The binder covers a surface of an EthD family reductase made of helices, neighbouring loops and a few strand residues, where hydrophobic side chains lie among charged groups and accessible backbone. The binder is an antibody Fv. Its residues are marked heavy or light and numbered sequentially along each chain, not by an antibody scheme.

Target sequence: MHKLSILFESPENEQAFQLGWQKFLGLAEKMPGLRRETVSRVERVLFGKSEGELVLIHELLFDSKEALDAAMQSPEGQAAGTFLQSFTGGRVVLLLAEHMEAGAGDFRKNTLVTSPGASDAAANPGEPATTE

Starting binder: VH: QVQLTESGPGLVAPSQSLSITCTVSGFSLTSNEVHWVRQPPGKGLEWLVVIWQDGSADYNSALKSRLSISKDNSKSQVFLKMNSLQTDDTAMYYCARLDYSSYWGQGTTLTVSS VL: DIELTQSPATLSVTPGDSVSLSCRASQSLESNLHWYQQKSHESPRLLIKYATQLESGIPSRFSGSGSGTDFTLSINSVETEDFGMYFCQQNVWGRSTFGGGTKLEIK

The two are predicted to dock like this:
């Protein structure tokens, strides 16, 4: 999958931002091939520096890079991008990224305790026991 | 300090190919895009192409069949090629960053003449 | 493809005059329209971004207005250093288009 990651910076006018973002939601949801969208409100910056103060992360997921590119070039995508850049006044970071994820069912379940020699090696956290 | 510097052959005969280089400093080609824009003498700006961080490119549709772009991230260089040159390809050629901030090279003149 | 049409092609004025330059887009840009100045033998310089936002270091005699498809760059009391070319630009999703330009020249 591929995605647009939209990192919104702290707005100068919060009320205008909320109205604009609601309109943007409607425009983005019309983009052809949109499979999933996620919204994350940033509550705390726990560590690190960023160039701007980020407050909202909005992600638009597509099946492939080609699907994402086609969506951006569509009339619906052009309207969404035009409005996004306009209502934020450029106070936004736009990222095109490959999207990879794993569910809890995909996590490693193996244990080395079923073998006496292997259990001693696995019990030592100093080694990368997960090199597979 | 962000700098972009174009270099090219100056004079090229019709039907030959152009190869011009943009050398950048003060930023990384793995973190920023680069655009090419040309300006025929006494005329306006014509956007040609952008090369993205991952090496993919978007071209001006009218010129796409004659243009190609590539880069060498380790040398901080971007390479523009144009085939089948004609006299109306005579122009100043700029490389630039056109994101929220605007940075332009000084330009390099291409003259297509016999 | 988004097209930008600038008018007039040439504007002849005396220093001290106030002028307006027009840019029209083939589709709505909302406020996603930027203005550049290019003096003779120089690279283009960004003047105004997002229709109305004056870039740092640009004199306050420059202003931008408009939205949608119709945009205006205004220069209040033209100074001798203002003569040159002016371009509008759009960059939706990072793909640029420039207008054909307006030449501001001394009368």
């Amino acid at each position: 999958m591929h995605k647009l990651s939209i990192l919104f910076e702290s707005p100068e006018n919060e009320q205008a931002f909320q109205l604009g973002w609601q309109k943007f939601l409607g425009l983005a949801e019309k983009m052809p091939g949109l499979r999933r969208e996620t919204v994350s409100r940033v509550e705390r910056v726990l560590f690190g520096k960023s160039e701007g103060e980020l407050v909202l992360i909005h992600e638009l997921l597509f099946d492939s890079k080609e699907a994402l590119d086609a969506a951006m070039q569509s009339p619906e995508g052009q309207a969404a991008g035009t409005f996004l850049q306009s209502f934020t006044g450029g106070r936004v970071v736009l990222l095109l990224a490959e999207h990879m994820e794993a569910g809890a069912g995909d996590f490693r379940k193996n244990t080395l305790v079923t073998s006496p020699g292997a259990s001693d090696a696995a019990a030592n956290p100093g080694e990368p026991a997960t090199t597979e | 300090q962000v700098q972009l510097t174009e270099s090219g052959p100056g004079l090229v005969a019709p039907s030959q190919s152009l190869s011009i280089t943009c050398t950048v400093s003060g930023f990384s080609l793995t973190s920023n895009e680069v655009h090419w824009v040309r300006q025929p003498p006494g005329k306006g700006l014509e956007w040609l192409v952008v090369i993205w961080q991952d090496g993919s490119a978007d071209y001006n549709s009218a010129l796409k069949s004659r243009l190609s772009i590539s880069k060498d991230n380790s040398k901080s260089q971007v390479f523009l090629k144009m085939n089948s040159l004609q006299t109306d390809d005579t122009a100043m050629y700029y490389c630039a960053r056109l994101d929220y901030s605007s940075y332009w090279g000084q330009g390099t003149t291409l003259t297509v003449s016999s | 493809d988004i097209e930008l049409t600038q008018s007039p092609a040439t504007l002849s004025v005396t220093p001290g005059d106030s002028v307006s330059l027009s840019c029209r887009a083939s589709q709505s840009l909302e406020s996603n329209l930027h203005w550049y100045q290019q003096k003779s033998h120089e690279s283009p310089r960004l003047l105004i971004k997002y229709a109305t936002q004056l870039e740092s270091g640009i004199p306050s005699r420059f202003s931008g207005s408009g939205s949608g498809t119709d945009f205006t760059l205004s220069i209040n009391s033209v100074e001798t250093e203002d003569f040159g070319m002016y371009f509008c630009q759009q960059n939706v999703w990072g793909r640029s288009t420039f207008g054909g330009g307006t030449k501001l020249e001394i009368k």

All structures and binding effects here come from computational prediction, not measurement. Each design is made from the best one so far, called the reference, and compared with it.

## Design 1

Would you expect light N32→A to help the binder engage the target?

Result: No, predicted engagement is about the same. Alanine keeps the hydrogen bond to target S86, which uses the binder's backbone and so needs no asparagine side chain. Light W93 loses its backbone bond to target Q85 at no evident cost. The starting binder remains the reference.

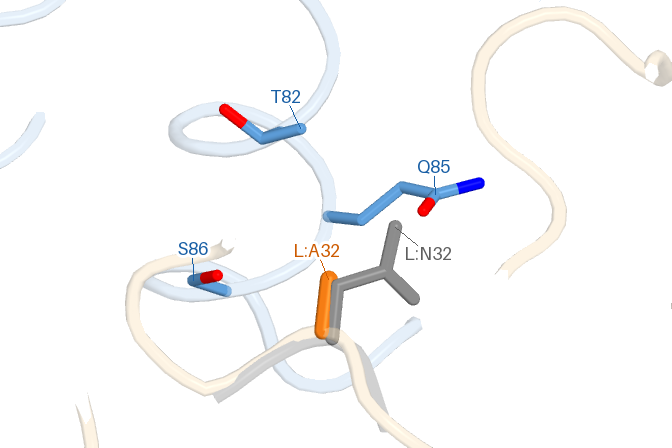
Light N32→A, with the old side chain gray, the new one orange, and target T82, Q85 and S86 blue. Only one of the repeated predictions is pictured each time, with dashes for its possible hydrogen bonds; the text counts only contacts that most of the models share.

## Design 2

What happens to affinity when heavy S56→L + light Y50→W is introduced?

Result: Predicted affinity falls, and neither mutation is kept. In CDR-H2, heavy S56 only grazes target K65, and leucine finds no lasting contact. In CDR-L2, tryptophan keeps the tyrosine's contacts with target Q85, G89 and G90, adding S86 and a hydrogen bond to the G89 backbone. These gains do not explain the decline, and neither mutation can be blamed alone.

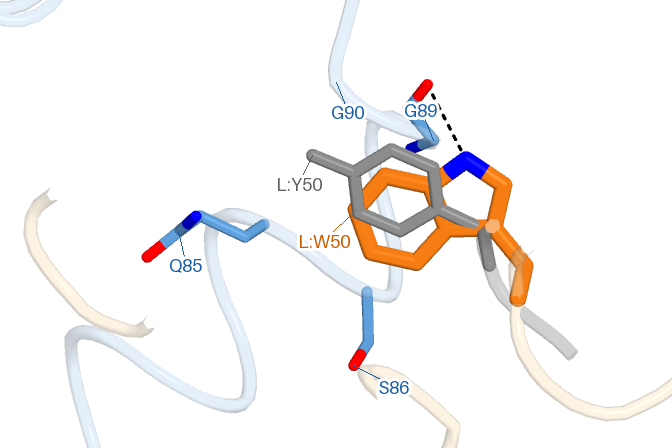
Light Y50→W beside target Q85, S86, G89 and G90.

## Design 3

Does light E30→W compromise binding relative to the reference?

Result: No, it is a predicted improvement and becomes the reference. In CDR-L1, the glutamate forms a salt bridge with target K23 and touches T82, F83 and S86. Tryptophan instead lies against target K23, A79, T82 and F83. Light L29 also gains contact with target T82, while light N91 loses its backbone bond to target Q85. Covering this helical patch with a broad ring seems worth more than the charge pair.

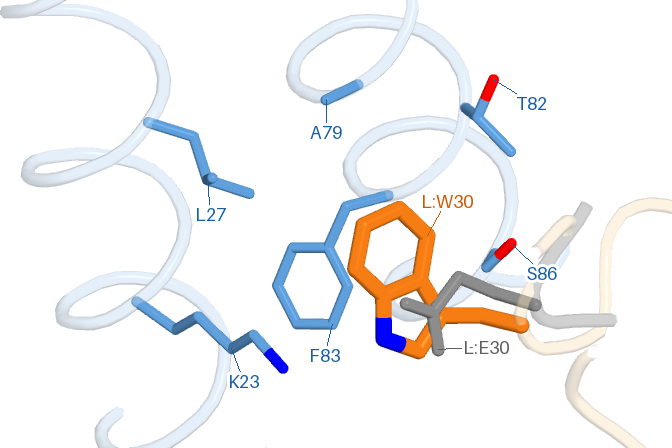
Light E30→W among target K23, L27, A79, T82, F83 and S86.

## Design 4

What does light W93→L do to binding?

Result: Decline, and the predicted drop is large. In CDR-L3, the tryptophan nestles against target L4, M72, G81 and L94 and hydrogen-bonds to the backbone of M72 and G77. With leucine, the binder cannot be placed reliably. Leucine is smaller and has no ring NH to donate, so it probably cannot serve as the same anchor. Tryptophan stays.

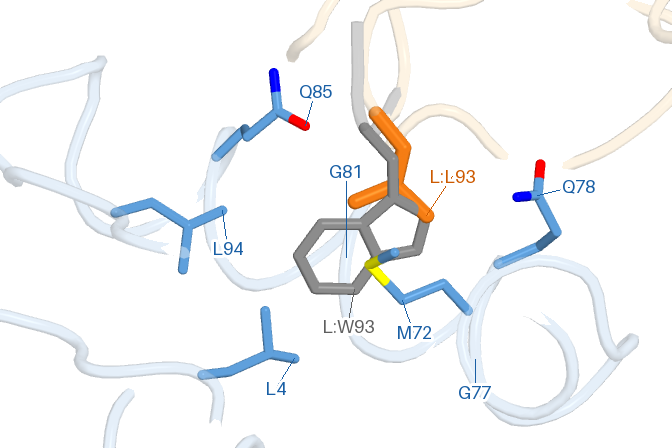
Light W93→L laid onto the reference pose, with target L4, M72, G77, Q78, G81, Q85 and L94.

## Design 5

Should heavy Y100→R + light L29→A help the binder engage the target?

Result: No, the pair is predicted to hinder engagement severely and is dropped. In the reference, heavy Y100 in CDR-H3 rests on target G90, while light L29 touches target T82 and bonds through its backbone to S86. The variant has no trustworthy pose, so its contacts cannot show which mutation is responsible.

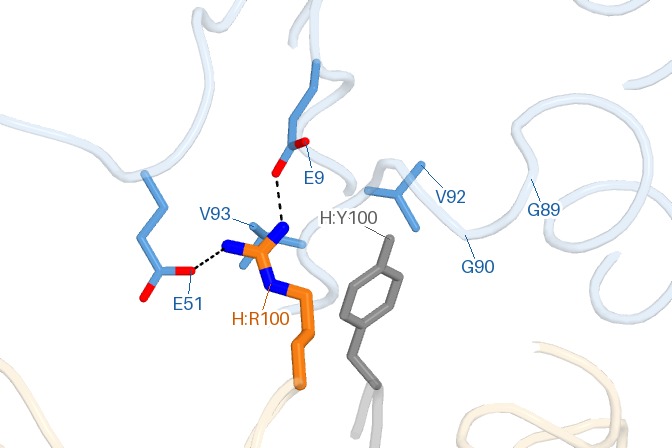
Heavy Y100→R with target E9, E51, G89, G90, V92 and V93.

## Design 6

What happens to affinity with heavy Y100→R alone?

Result: Predicted affinity rises, making this the reference. Arginine trades the contact with target G90 for salt bridges to E9 and E51 and a hydrogen bond to the target's V92 backbone. Matching these acids apparently outweighs the loss of two contacts, light V92 with target T82 and light W93 with target Q85. Design 5 differs only by light L29→A, which implicates that mutation, perhaps because leucine supports the shape of CDR-L1.

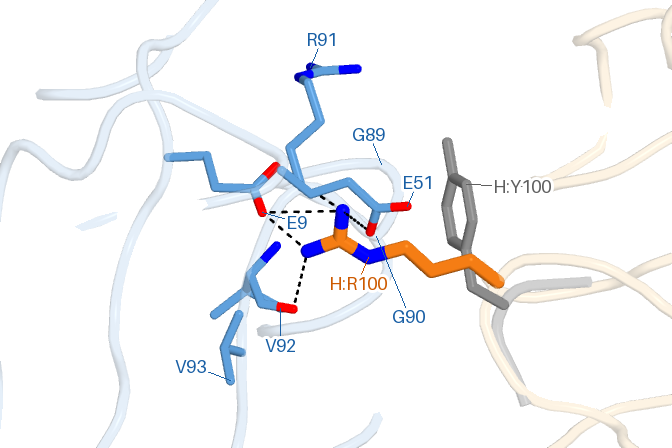
Heavy Y100→R with target E9, E51, G89, G90, R91, V92 and V93.

## Design 7

Does light N32→D compromise binding?

Result: No, predicted binding roughly matches the reference, which stays. Like the similarly sized asparagine, aspartate touches target T82 and Q85 and bonds through its backbone to S86. Light Y50 gains a hydrogen bond to target Q85 and light V92 regains target T82, without evident benefit.

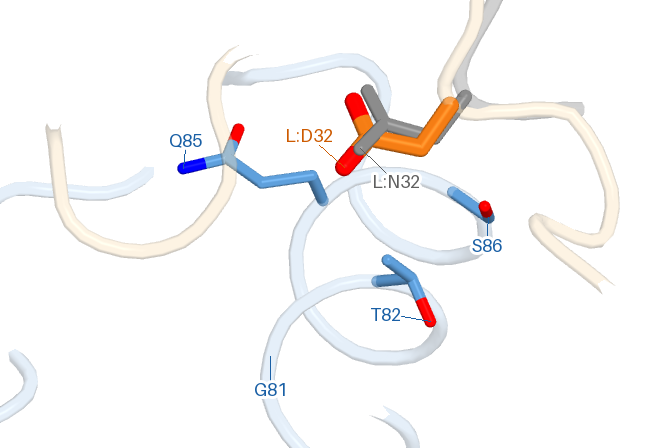
Light N32→D beside target G81, T82, Q85 and S86.

## Design 8

Which word describes the effect of light W30→M on binding?

Result: Decline, according to the prediction, so tryptophan stays. Methionine holds target T82 and F83 but gives up K23 and A79. Light L29 and N32 also lose packing, although CDR-L3 recovers some contacts. A flexible hydrophobic chain seems a poor substitute for a wide, flat ring.

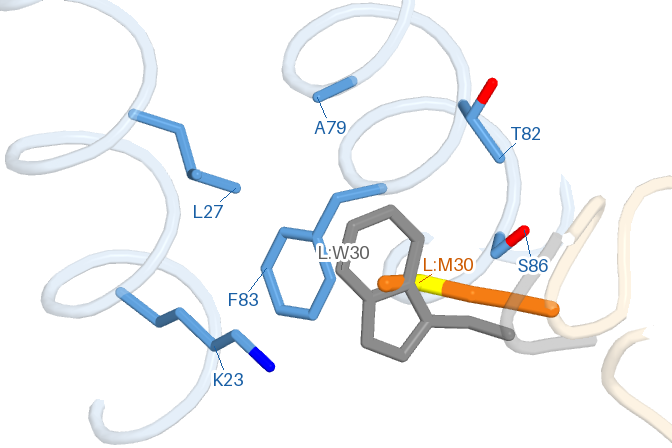
Light W30→M among target K23, L27, A79, T82, F83 and S86.

## Design 9

Would you expect light S31→Y + light N32→Y to aid engagement?

Result: No, modelled engagement is far worse, and both are discarded. Light Y31 keeps the backbone bond to target S86, whereas light Y32 loses it while still touching target T82 and Q85. Light W30 also loses target A79. Two bulky rings may crowd CDR-L1, though their effects cannot be separated.

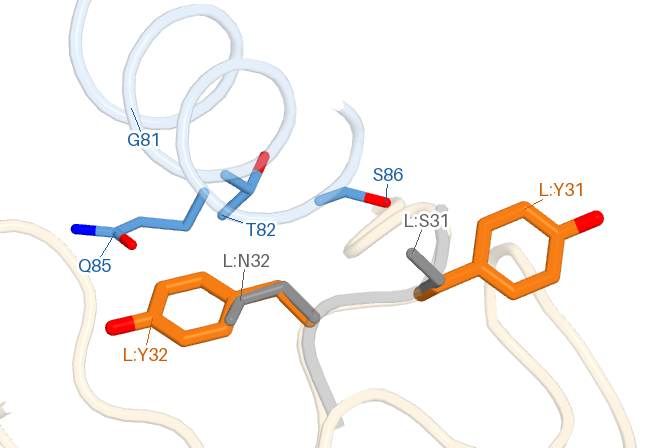
Light S31→Y + light N32→Y beside target G81, T82, Q85 and S86.

## Design 10

How does affinity respond to heavy D99→Q + light S31→T?

Result: Computed affinity rises, and both mutations join the reference. Heavy position 99 has no stable target contact before or after, and light T31 makes the same backbone bond to target S86 as serine. The contacts leave the gain unexplained. Removing a negative charge beside heavy R100 or steadying CDR-L1 could contribute, but neither mutation is tested alone.

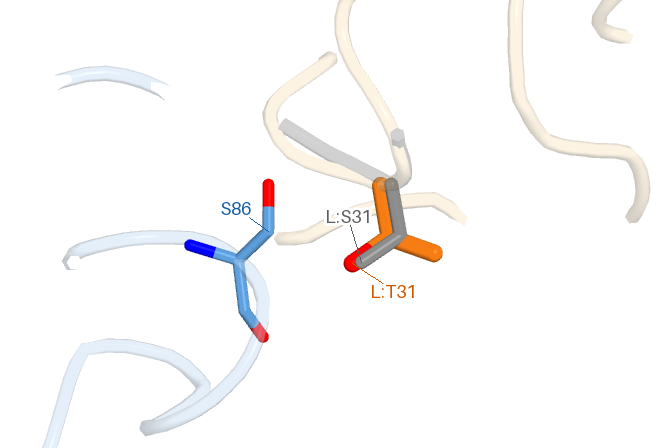
Light S31→T beside target S86.

## Design 11

Does light W30→N compromise binding relative to the reference?

Result: Yes, predicted binding weakens, and the mutation is dropped. Asparagine keeps target F83 but loses K23, A79 and T82. This small polar side chain probably leaves too much of the patch uncovered, despite added contacts from light W93 to target L84 and Q85.

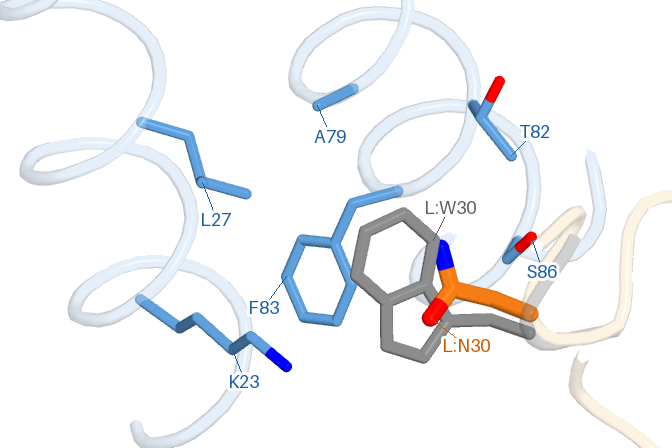
Light W30→N among target K23, L27, A79, T82, F83 and S86.

## Design 12

What is the binding consequence of light W93→Y?

Result: Decline, predicted to be steep, so the reference stands. The tryptophan's packing and its hydrogen bonds to target M72 and G77 disappear, tyrosine finds no consistent partner, and the binder adopts another pose. Being aromatic appears insufficient: as with leucine, the shape and NH of the indole ring are missing.

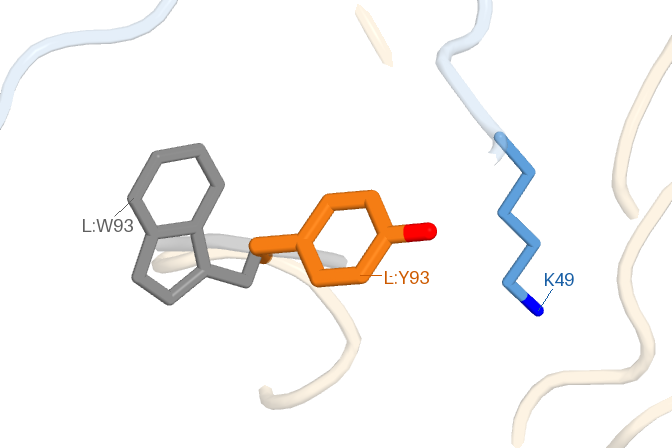
Light W93→Y, with the reference binder laid onto this design's pose and target K49 drawn.

## Design 13

Would heavy R100→Y + light W30→E help the binder engage the target?

Result: No, restoring these starting residues is predicted to hinder engagement greatly, and neither is kept. Tyrosine retains the bond to the target's V92 backbone but loses the salt bridges to E9 and E51. Glutamate touches target T82, F83 and S86 but misses K23 and A79. Designs 3 and 6 suggest that both reversals contribute.

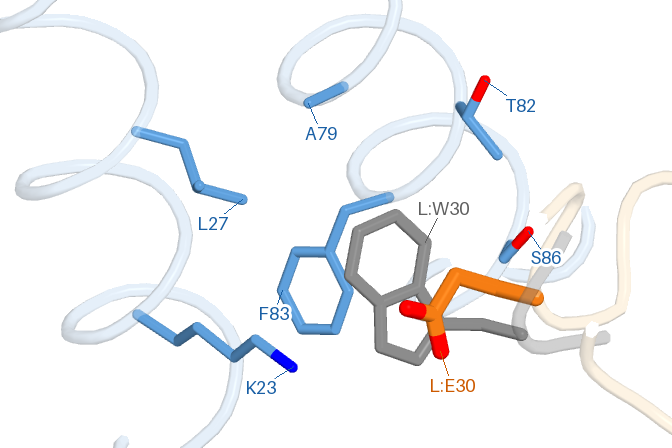
Light W30→E among target K23, L27, A79, T82, F83 and S86.

## Design 14

What happens to affinity when heavy S56→V is introduced?

Result: Predicted affinity holds about steady, and the reference is unchanged. Serine and valine alike only brush target K65, so there is probably little interaction to gain or lose in this exchange.

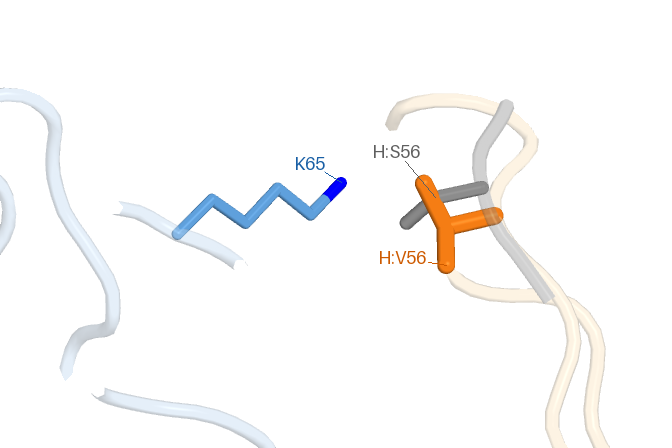
Heavy S56→V beside target K65.

## What the target wants

Design 10 is the best overall and is predicted to bind far better than the start. It carries heavy D99→Q + heavy Y100→R + light E30→W + light S31→T.

Final binder: VH: QVQLTESGPGLVAPSQSLSITCTVSGFSLTSNEVHWVRQPPGKGLEWLVVIWQDGSADYNSALKSRLSISKDNSKSQVFLKMNSLQTDDTAMYYCARLQRSSYWGQGTTLTVSS VL: DIELTQSPATLSVTPGDSVSLSCRASQSLWTNLHWYQQKSHESPRLLIKYATQLESGIPSRFSGSGSGTDFTLSINSVETEDFGMYFCQQNVWGRSTFGGGTKLEIK

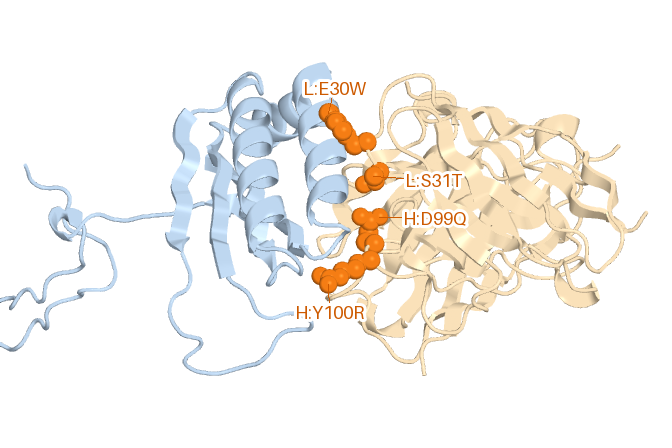
The whole final complex, with the target pale blue, the binder pale orange and side chains that differ from the start as orange spheres.

The predictions favor tryptophan at light 93 against target L4, M72, G81 and L94, another tryptophan at light 30 across target K23, A79, T82 and F83, and arginine at heavy 100 to pair with target E9 and E51. Around these, light positions 29, 31 and 32 hold target S86 through backbone bonds. Leucine is favored at light 29, light 32 accepts asparagine, aspartate or alanine, and light T31 is favored together with heavy Q99.

They disfavor smaller replacements for either tryptophan, alanine at light 29, paired tyrosines at light 31 and 32, and heavy L56 combined with light W50.